# An antibody Fv against 7,8-dihydroneopterin aldolase

The target is 7,8-dihydroneopterin aldolase from Bacteroidota: MENRITINDIRSYAFHGCMAEEEKTGAFFRTDVEMETDFRQAAENDDISGTVNYAAVYGIVQAEMKIRSRLIENVAYRIFVSIKKTFPQIKHLRIRVAKLNPPMDGNVGSAAVEIND

The starting Fv, with VH and VL each numbered sequentially: VH: EVQLVESGGGLVQPGGSLRLSCAASGFTVNDDYIHWVRQAPGKGLEWVASIYAQWGLIYYADSVKGRFTISADTSKNTAYLQMNSLRAEDTAVYYCARLFGQESPEEARSYWGQGTLVTVSS VL: DIQMTQSPSSLSASVGDRVTITCRASQSVFVLVAWYQQKPGKAPKLLIYSADFLASGVPSRFSGSRSGTDFTLTISSLQPEDFATYYCQQQSVPPYTFGQGTKVEIK

A model of the two together, with the target as the first chain:
Amino acid sequence: MENRITINDIRSYAFHGCMAEEEKTGAFFRTDVEMETDFRQAAENDDISGTVNYAAVYGIVQAEMKIRSRLIENVAYRIFVSIKKTFPQIKHLRIRVAKLNPPMDGNVGSAAVEIND
Amino acid sequence: EVQLVESGGGLVQPGGSLRLSCAASGFTVNDDYIHWVRQAPGKGLEWVASIYAQWGLIYYADSVKGRFTISADTSKNTAYLQMNSLRAEDTAVYYCARLFGQESPEEARSYWGQGTLVTVSS
Amino acid sequence: DIQMTQSPSSLSASVGDRVTITCRASQSVFVLVAWYQQKPGKAPKLLIYSADFLASGVPSRFSGSRSGTDFTLTISSLQPEDFATYYCQQQSVPPYTFGQGTKVEIK
Repeated sequence: MENRITINDIRSYAFHGCMAEEEKTGAFFRTDVEMETDFRQAAENDDISGTVNYAAVYGIVQAEMKIRSRLIENVAYRIFVSIKKTFPQIKHLRIRVAKLNPPMDGNVGSAAVEIND
Repeated sequence: EVQLVESGGGLVQPGGSLRLSCAASGFTVNDDYIHWVRQAPGKGLEWVASIYAQWGLIYYADSVKGRFTISADTSKNTAYLQMNSLRAEDTAVYYCARLFGQESPEEARSYWGQGTLVTVSS
Repeated sequence: DIQMTQSPSSLSASVGDRVTITCRASQSVFVLVAWYQQKPGKAPKLLIYSADFLASGVPSRFSGSRSGTDFTLTISSLQPEDFATYYCQQQSVPPYTFGQGTKVEIK
């Protein structure tokens, strides 16, 4: 049985990127989180102590997004490590971080990285 | 302007309790991590605890876990460190800090209080 | 827990010298190391965050670098106001440990 909690379409305004202008002019980012965890007992007892608090996960994402990185891979790995450390009961974690409308030549809607364990 | 002001330090006997306060101004205490960092006389810095109250994120150093409780009261814009079962090795200056703040895209800095001294002695 | 091993514990230098302080993390902390300056009786002051970003108002003679788990703070030309104790801190995962400190003294 696969029990999953997902938090989709977390939007952030942040300053990740290699260009000096990106330090001053930010971009929008989308983060998606998928967690496999056994929450059966929490669901049966209506008890938050047996599951992963998705508001806390959202808070981790937003806290890491505040710290500028040159690479979206770096912020994605920081988010991944922080969630796993905070919630060791997560069996499998998927993180996707996308930079929306990235500043590049061409017509690209987003550039993203995805981390699975 | 962002400021942090500690209070509540003093002399206490071993096994005693003390509550430190960290009054914040210029930002909402609920909107970022607040850290407690201590420094024993003549020694280095030691991280003690952190809270991000908005998201319920709380972390403790192993040396204080089970004895200290970090909390925040948004209505007073103040963070607290409740210290129970105090030991001589808890003697230190206690700082509250916002270790990284970026009030504008180009400006990054840390914010620290002036510290409050806790002395645990018979 | 991630240990931050800072060296040297102290050093003596003259005004104008180039000073290098190192910190080694016991495991990966990505680039998430901050450097602080502390003068006697004062709170620490942030110099460098995320290994090599200069904090606001910090003179350009301060710089940071990373090679794997080795982190370096460099002062390119030491000034009288730079005699202080310096600390590194990893900010990757709790506990957010500090190095032991490096006292920089006038020669």

All structures and binding outcomes described here are computed predictions rather than measurements.

## VL CDR3 and VH CDR2 against the target helices

The first mutant carries VL P94T, replacing a CDR3 proline that only grazes target K85. It ranks higher than the starting design and becomes the current lead. VL T94 makes a backbone hydrogen bond to that lysine. Proline restricts the backbone and lacks an amide hydrogen, so its removal may let the loop settle into a better bonding geometry.

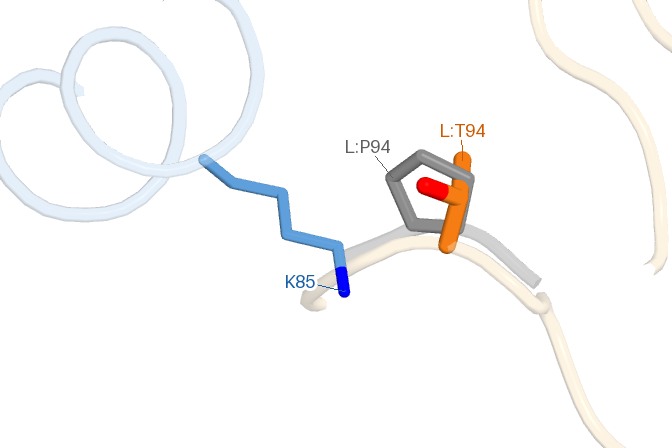
VL P94T beside target K85, with the old side chain in gray, the new one in orange and the target in blue. The close-ups each come from a single predicted structure, whose polar contacts are dashed; the description keeps to bonds found in a majority of the models.

The next mutant combines VH W55Y with VL S92L. The tryptophan lies against target A55, Y58 and G59, while the serine has no stable contact. The calculation favors the pair, and both mutations are carried forward. VH Y55 covers the same helical patch, and VL L92 now reaches target R78 and V81. Leucine plausibly suits the valine and the aliphatic stem of the arginine, although this mutant alone cannot divide the credit.

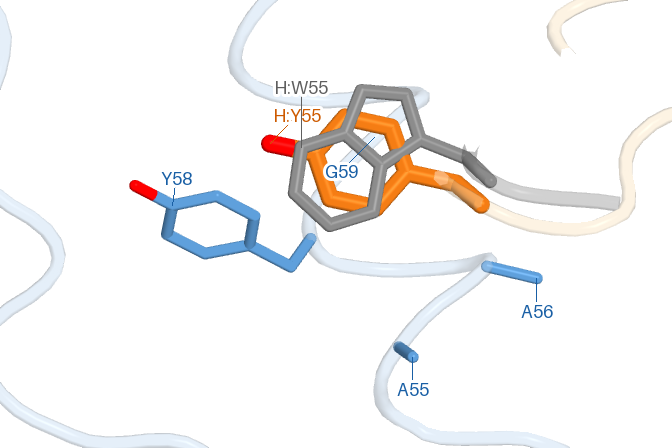
VH W55Y with target A55, A56, Y58 and G59.

## Aromatic residues along target A55 to R70

VH F100W and VL F53E alter two phenylalanines facing a target loop, the first resting on I67 and the second on R68 and R70. This mutant is expected to be a weaker binder than the current lead and is set aside. VH W100 finds no lasting contact, and the salt bridge from VH D32 to target K66 disappears, although VH Y52 gains contacts with target A63 and K66. VL E53 forms salt bridges with both arginines but sits near the like charge of target E23. Either mutation could be responsible.

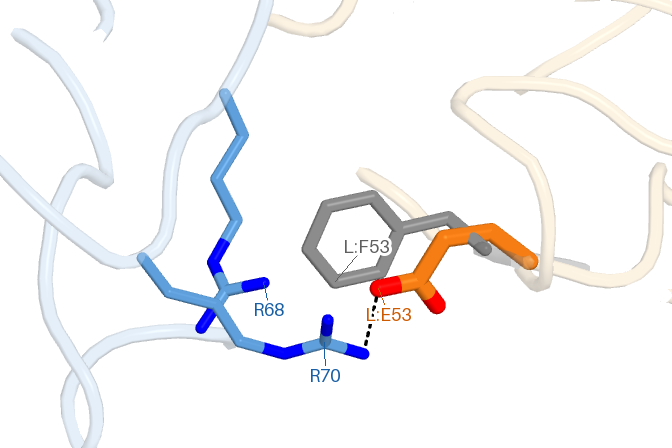
VL F53E with target R68 and R70.

In VH CDR2, Y52F and Y55S are made together. In the current lead, VH Y52 only brushes target G59, A63 and K66, whereas VH Y55 lies on target A55, Y58 and G59. The mutant ranks far lower. It cannot be placed reliably on the target, so no new contacts can be described. Losing the broad ring at position 55, the hydroxyl at position 52, or both may undermine this side of the interface.

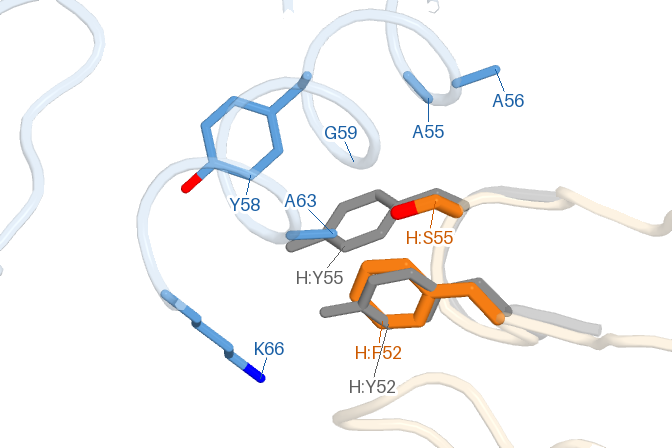
VH Y55S and Y52F with target A55, A56, Y58, G59, A63 and K66.

VL F53E is then made alone, removing the ring that rests on target R68 and R70. The calculation disfavors it, and the current lead stands. The glutamate again pairs with both arginines while approaching target E23, and VH Y52 again gains its contacts with target A63 and K66. The salt bridges apparently do not repay the lost aromatic packing, the cost of desolvating a carboxylate and the nearby repulsion.

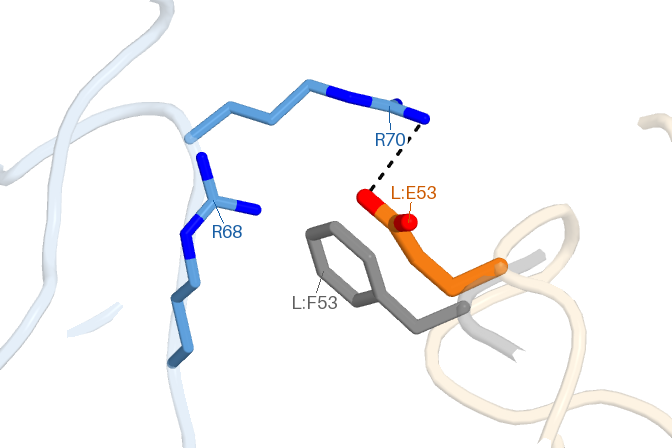
VL F53E as a single mutation, beside target R68 and R70.

## The VL loops along target R68 to K85

VL V31L and V93I each enlarge a valine, the first at the fringe of target N74 and the second against target V81 and K85. Together they rank higher, giving a new current lead. Neither residue changes partners, but neighboring VL F30 gains a backbone hydrogen bond to target N74 and gives up its contact with target V81. A small shift in the seating of VL CDR1 may account for the gain.

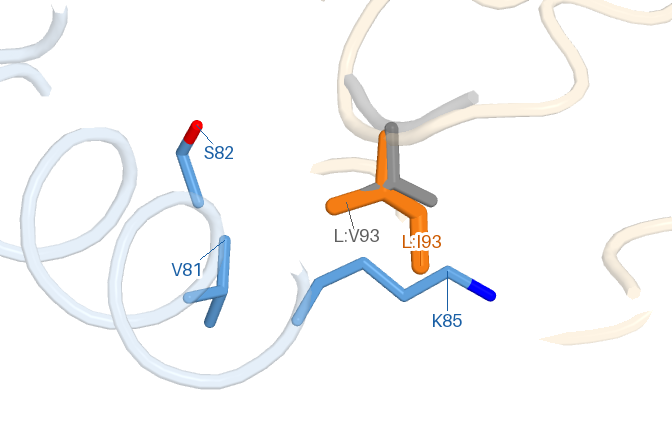
VL V93I with target V81, S82 and K85.

The reversion VL I93V shortens the side chain that touches target V81 and K85. The ranking is essentially unchanged, and the current lead keeps isoleucine. Valine retains only the lysine contact, while VH P105 picks up target E23. Position 93 seems to accept either residue, which points to VL V31L as the likelier source of the preceding gain, despite its marginal contact.

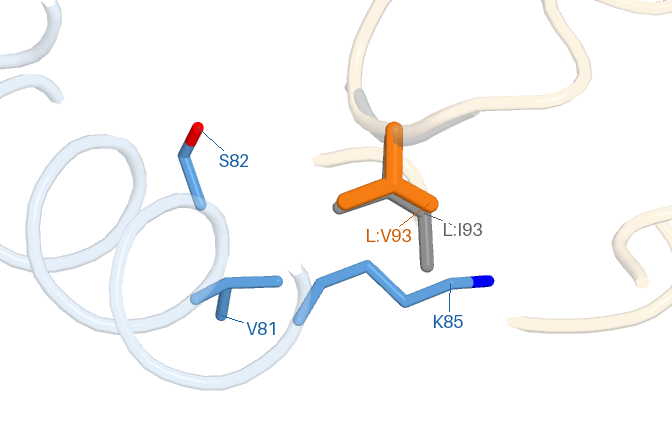
VL I93V with target V81, S82 and K85.

VL F53E is now made in the current lead carrying VL L31 and I93, where the phenylalanine still lies on target R68 and R70. A weaker binder is expected. The glutamate bridges only to target R68 and remains close to target E23. VH F100 also loses target I67, VL I93 loses target K85, and VL F30 loses its hydrogen bond to target N74. This site appears to prefer a ring against its arginines over a complementary charge.

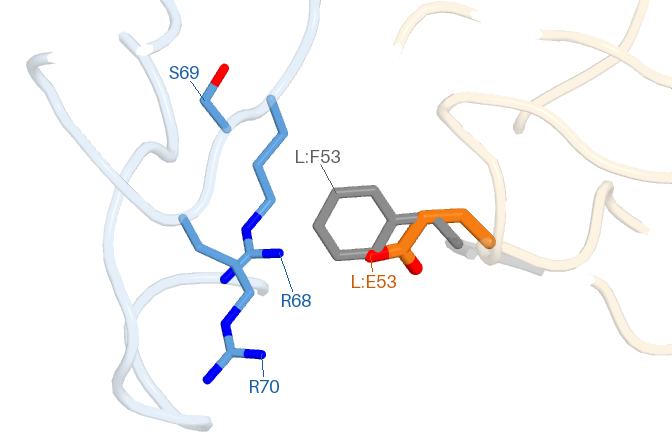
VL F53E with target R68, S69 and R70.

## The VH loops and their target partners

In VH CDR3, F100W is paired with G101T. The phenylalanine touches target I67, and the glycine has no consistent partner. The mutant ranks lower and is not kept. VH W100 reaches target K66 as well as I67, VH T101 makes no steady contact, and the salt bridge from VH D32 to target K66 is lost. Both mutants containing VH W100 lose this bridge, suggesting that the larger ring disturbs the lysine, though losing glycine's flexibility could also matter.

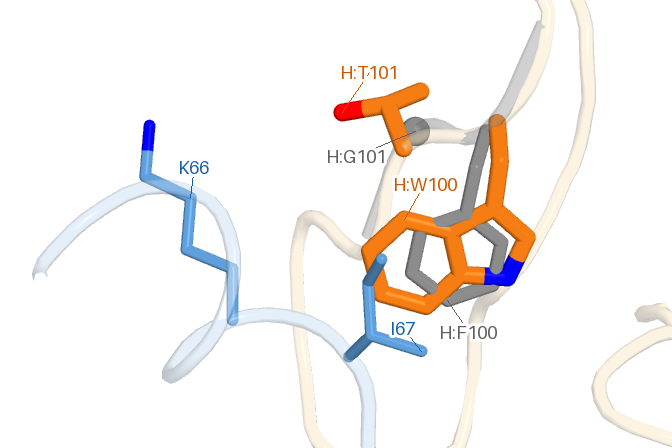
VH F100W and G101T with target K66 and I67.

VH Y33A and Y59I replace two tyrosines. The first contacts target A63, and the second both leans on target T86 and hydrogen bonds to it. The calculation strongly disfavors this mutant. No dependable arrangement of the complex emerges, so the cause is uncertain. Alanine offers far less packing surface and isoleucine has no hydroxyl, and either loss might destabilize the fit.

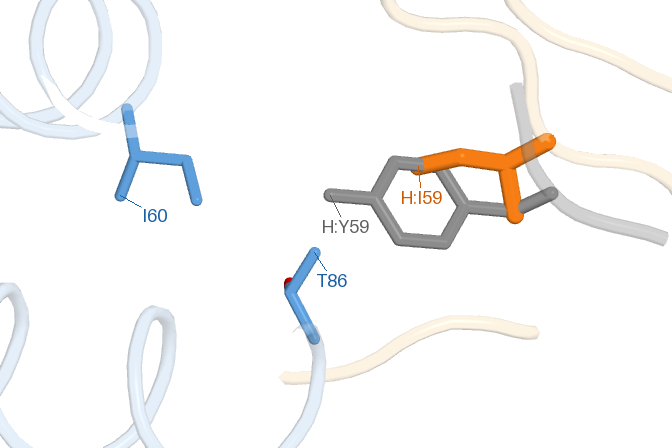
VH Y59I with target I60 and T86.

## CDR1 and CDR2 of both chains

VH L57V shortens a leucine lying across target A56, G59 and I60, while VL L32Y enlarges one resting on target R78. The result ranks far below the current lead. VH V57 shifts to target G59, I60 and A63. VL Y32 leaves the arginine for target S69 and N74, hydrogen bonding to that asparagine and to the backbone of target R70. Meanwhile, VH D32 loses its salt bridge, VH Y55 its contact with target A55, and VH Y59 its packing against target T86. The new bonds seem to come at the price of a displaced interface.

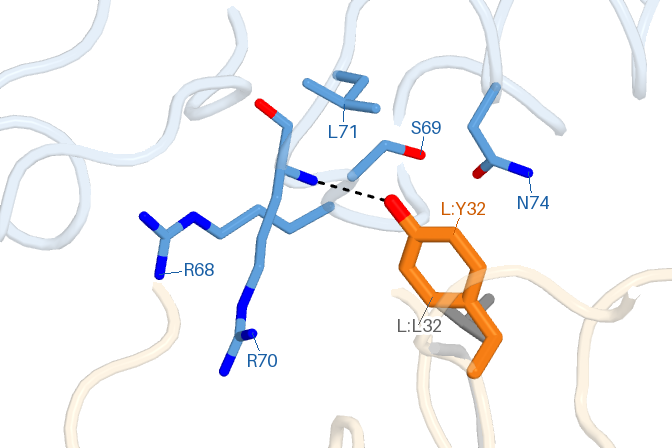
VL L32Y with target R68, S69, R70, L71 and N74, the old binder overlaid on the new pose.

Another mutant introduces tyrosine twice, through VH D31Y and VL F53Y. The aspartate makes a backbone hydrogen bond to target K66, and the phenylalanine covers target R68 and R70. This design is expected to be a much weaker binder and is dropped. Both tyrosines preserve the old contacts, while VL F30 trades its hydrogen bond to target N74 for contact with target V81. These modest differences do not explain so large a fall.

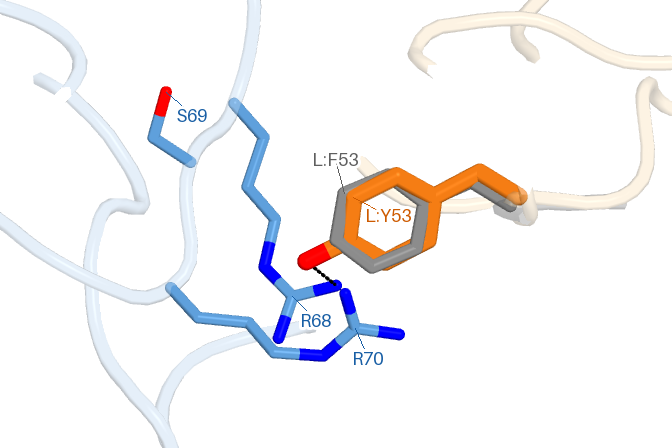
VL F53Y with target R68, S69 and R70.

VH Y55W restores the original tryptophan where tyrosine meets target A55, Y58 and G59. It ranks about level with the current lead, which retains tyrosine. The indole touches the same residues, so either ring appears adequate over the small alanine and glycine. By inference, VL S92L supplies most of the gain seen when it accompanies VH W55Y.

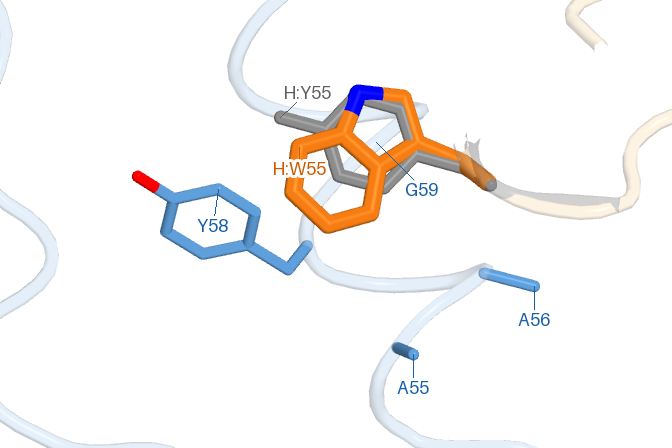
VH Y55W with target A55, A56, Y58 and G59.

VH L57A and VL L32I change the leucine on target A56, G59 and I60 and the leucine on target R78, respectively. The pair is heavily disfavored by the calculation, and both leucines stay. The predicted placement is too uncertain to yield contacts. Alanine may leave a gap against the helix, and isoleucine's branching may fit poorly, but their effects cannot be separated.

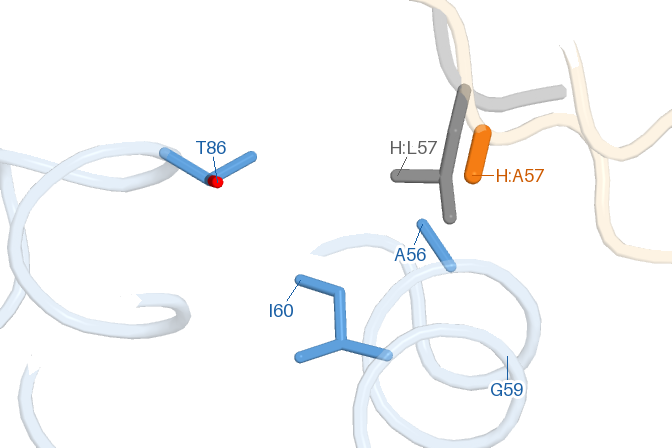
VH L57A with target A56, G59, I60 and T86.

## The interface as a whole

The best design carries VH W55Y with VL V31L, S92L, V93I and P94T. It ranks far higher than the start, and its interface is predicted with moderate confidence.

Its sequence is: VH: EVQLVESGGGLVQPGGSLRLSCAASGFTVNDDYIHWVRQAPGKGLEWVASIYAQYGLIYYADSVKGRFTISADTSKNTAYLQMNSLRAEDTAVYYCARLFGQESPEEARSYWGQGTLVTVSS VL: DIQMTQSPSSLSASVGDRVTITCRASQSVFLLVAWYQQKPGKAPKLLIYSADFLASGVPSRFSGSRSGTDFTLTISSLQPEDFATYYCQQQLITPYTFGQGTKVEIK

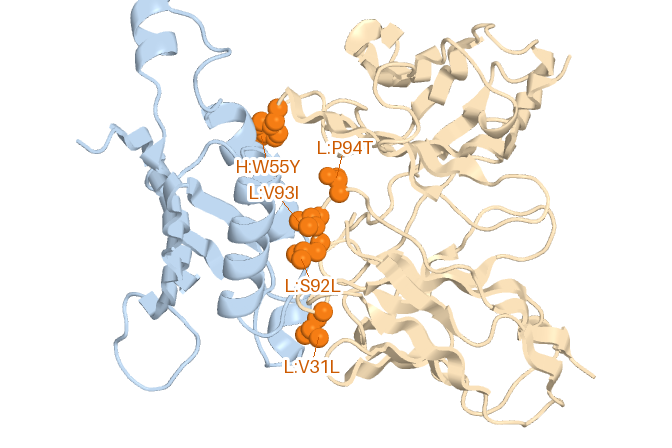
The final complex, with the target in pale blue, the binder in pale orange and the side chains that differ from the start as orange spheres.

The predictions favor aromatic and aliphatic packing, supported by a few polar contacts. Along target A55 to A63, this means tyrosine or tryptophan at VH 55, with VH L57 and Y33 alongside. VH F100 meets target I67, VH Y59 meets target T86, and VH D31 and D32 engage target K66. Along target N74 to K85, the favored VL residues are leucine at 31, 32 and 92, valine or isoleucine at 93, and threonine rather than proline at 94. At target R68 and R70, the preferred partner is VL F53, with VL D52 supplying a salt bridge to the latter.

The clearest mutation to avoid is VL F53E, which is disfavored despite its salt bridges. With less certainty about individual positions, because these mutations come in pairs, the predictions also discourage stripping the VH tyrosine rings, shortening VH L57, replacing VL L32, enlarging VH F100, and combining VH D31Y with VL F53Y.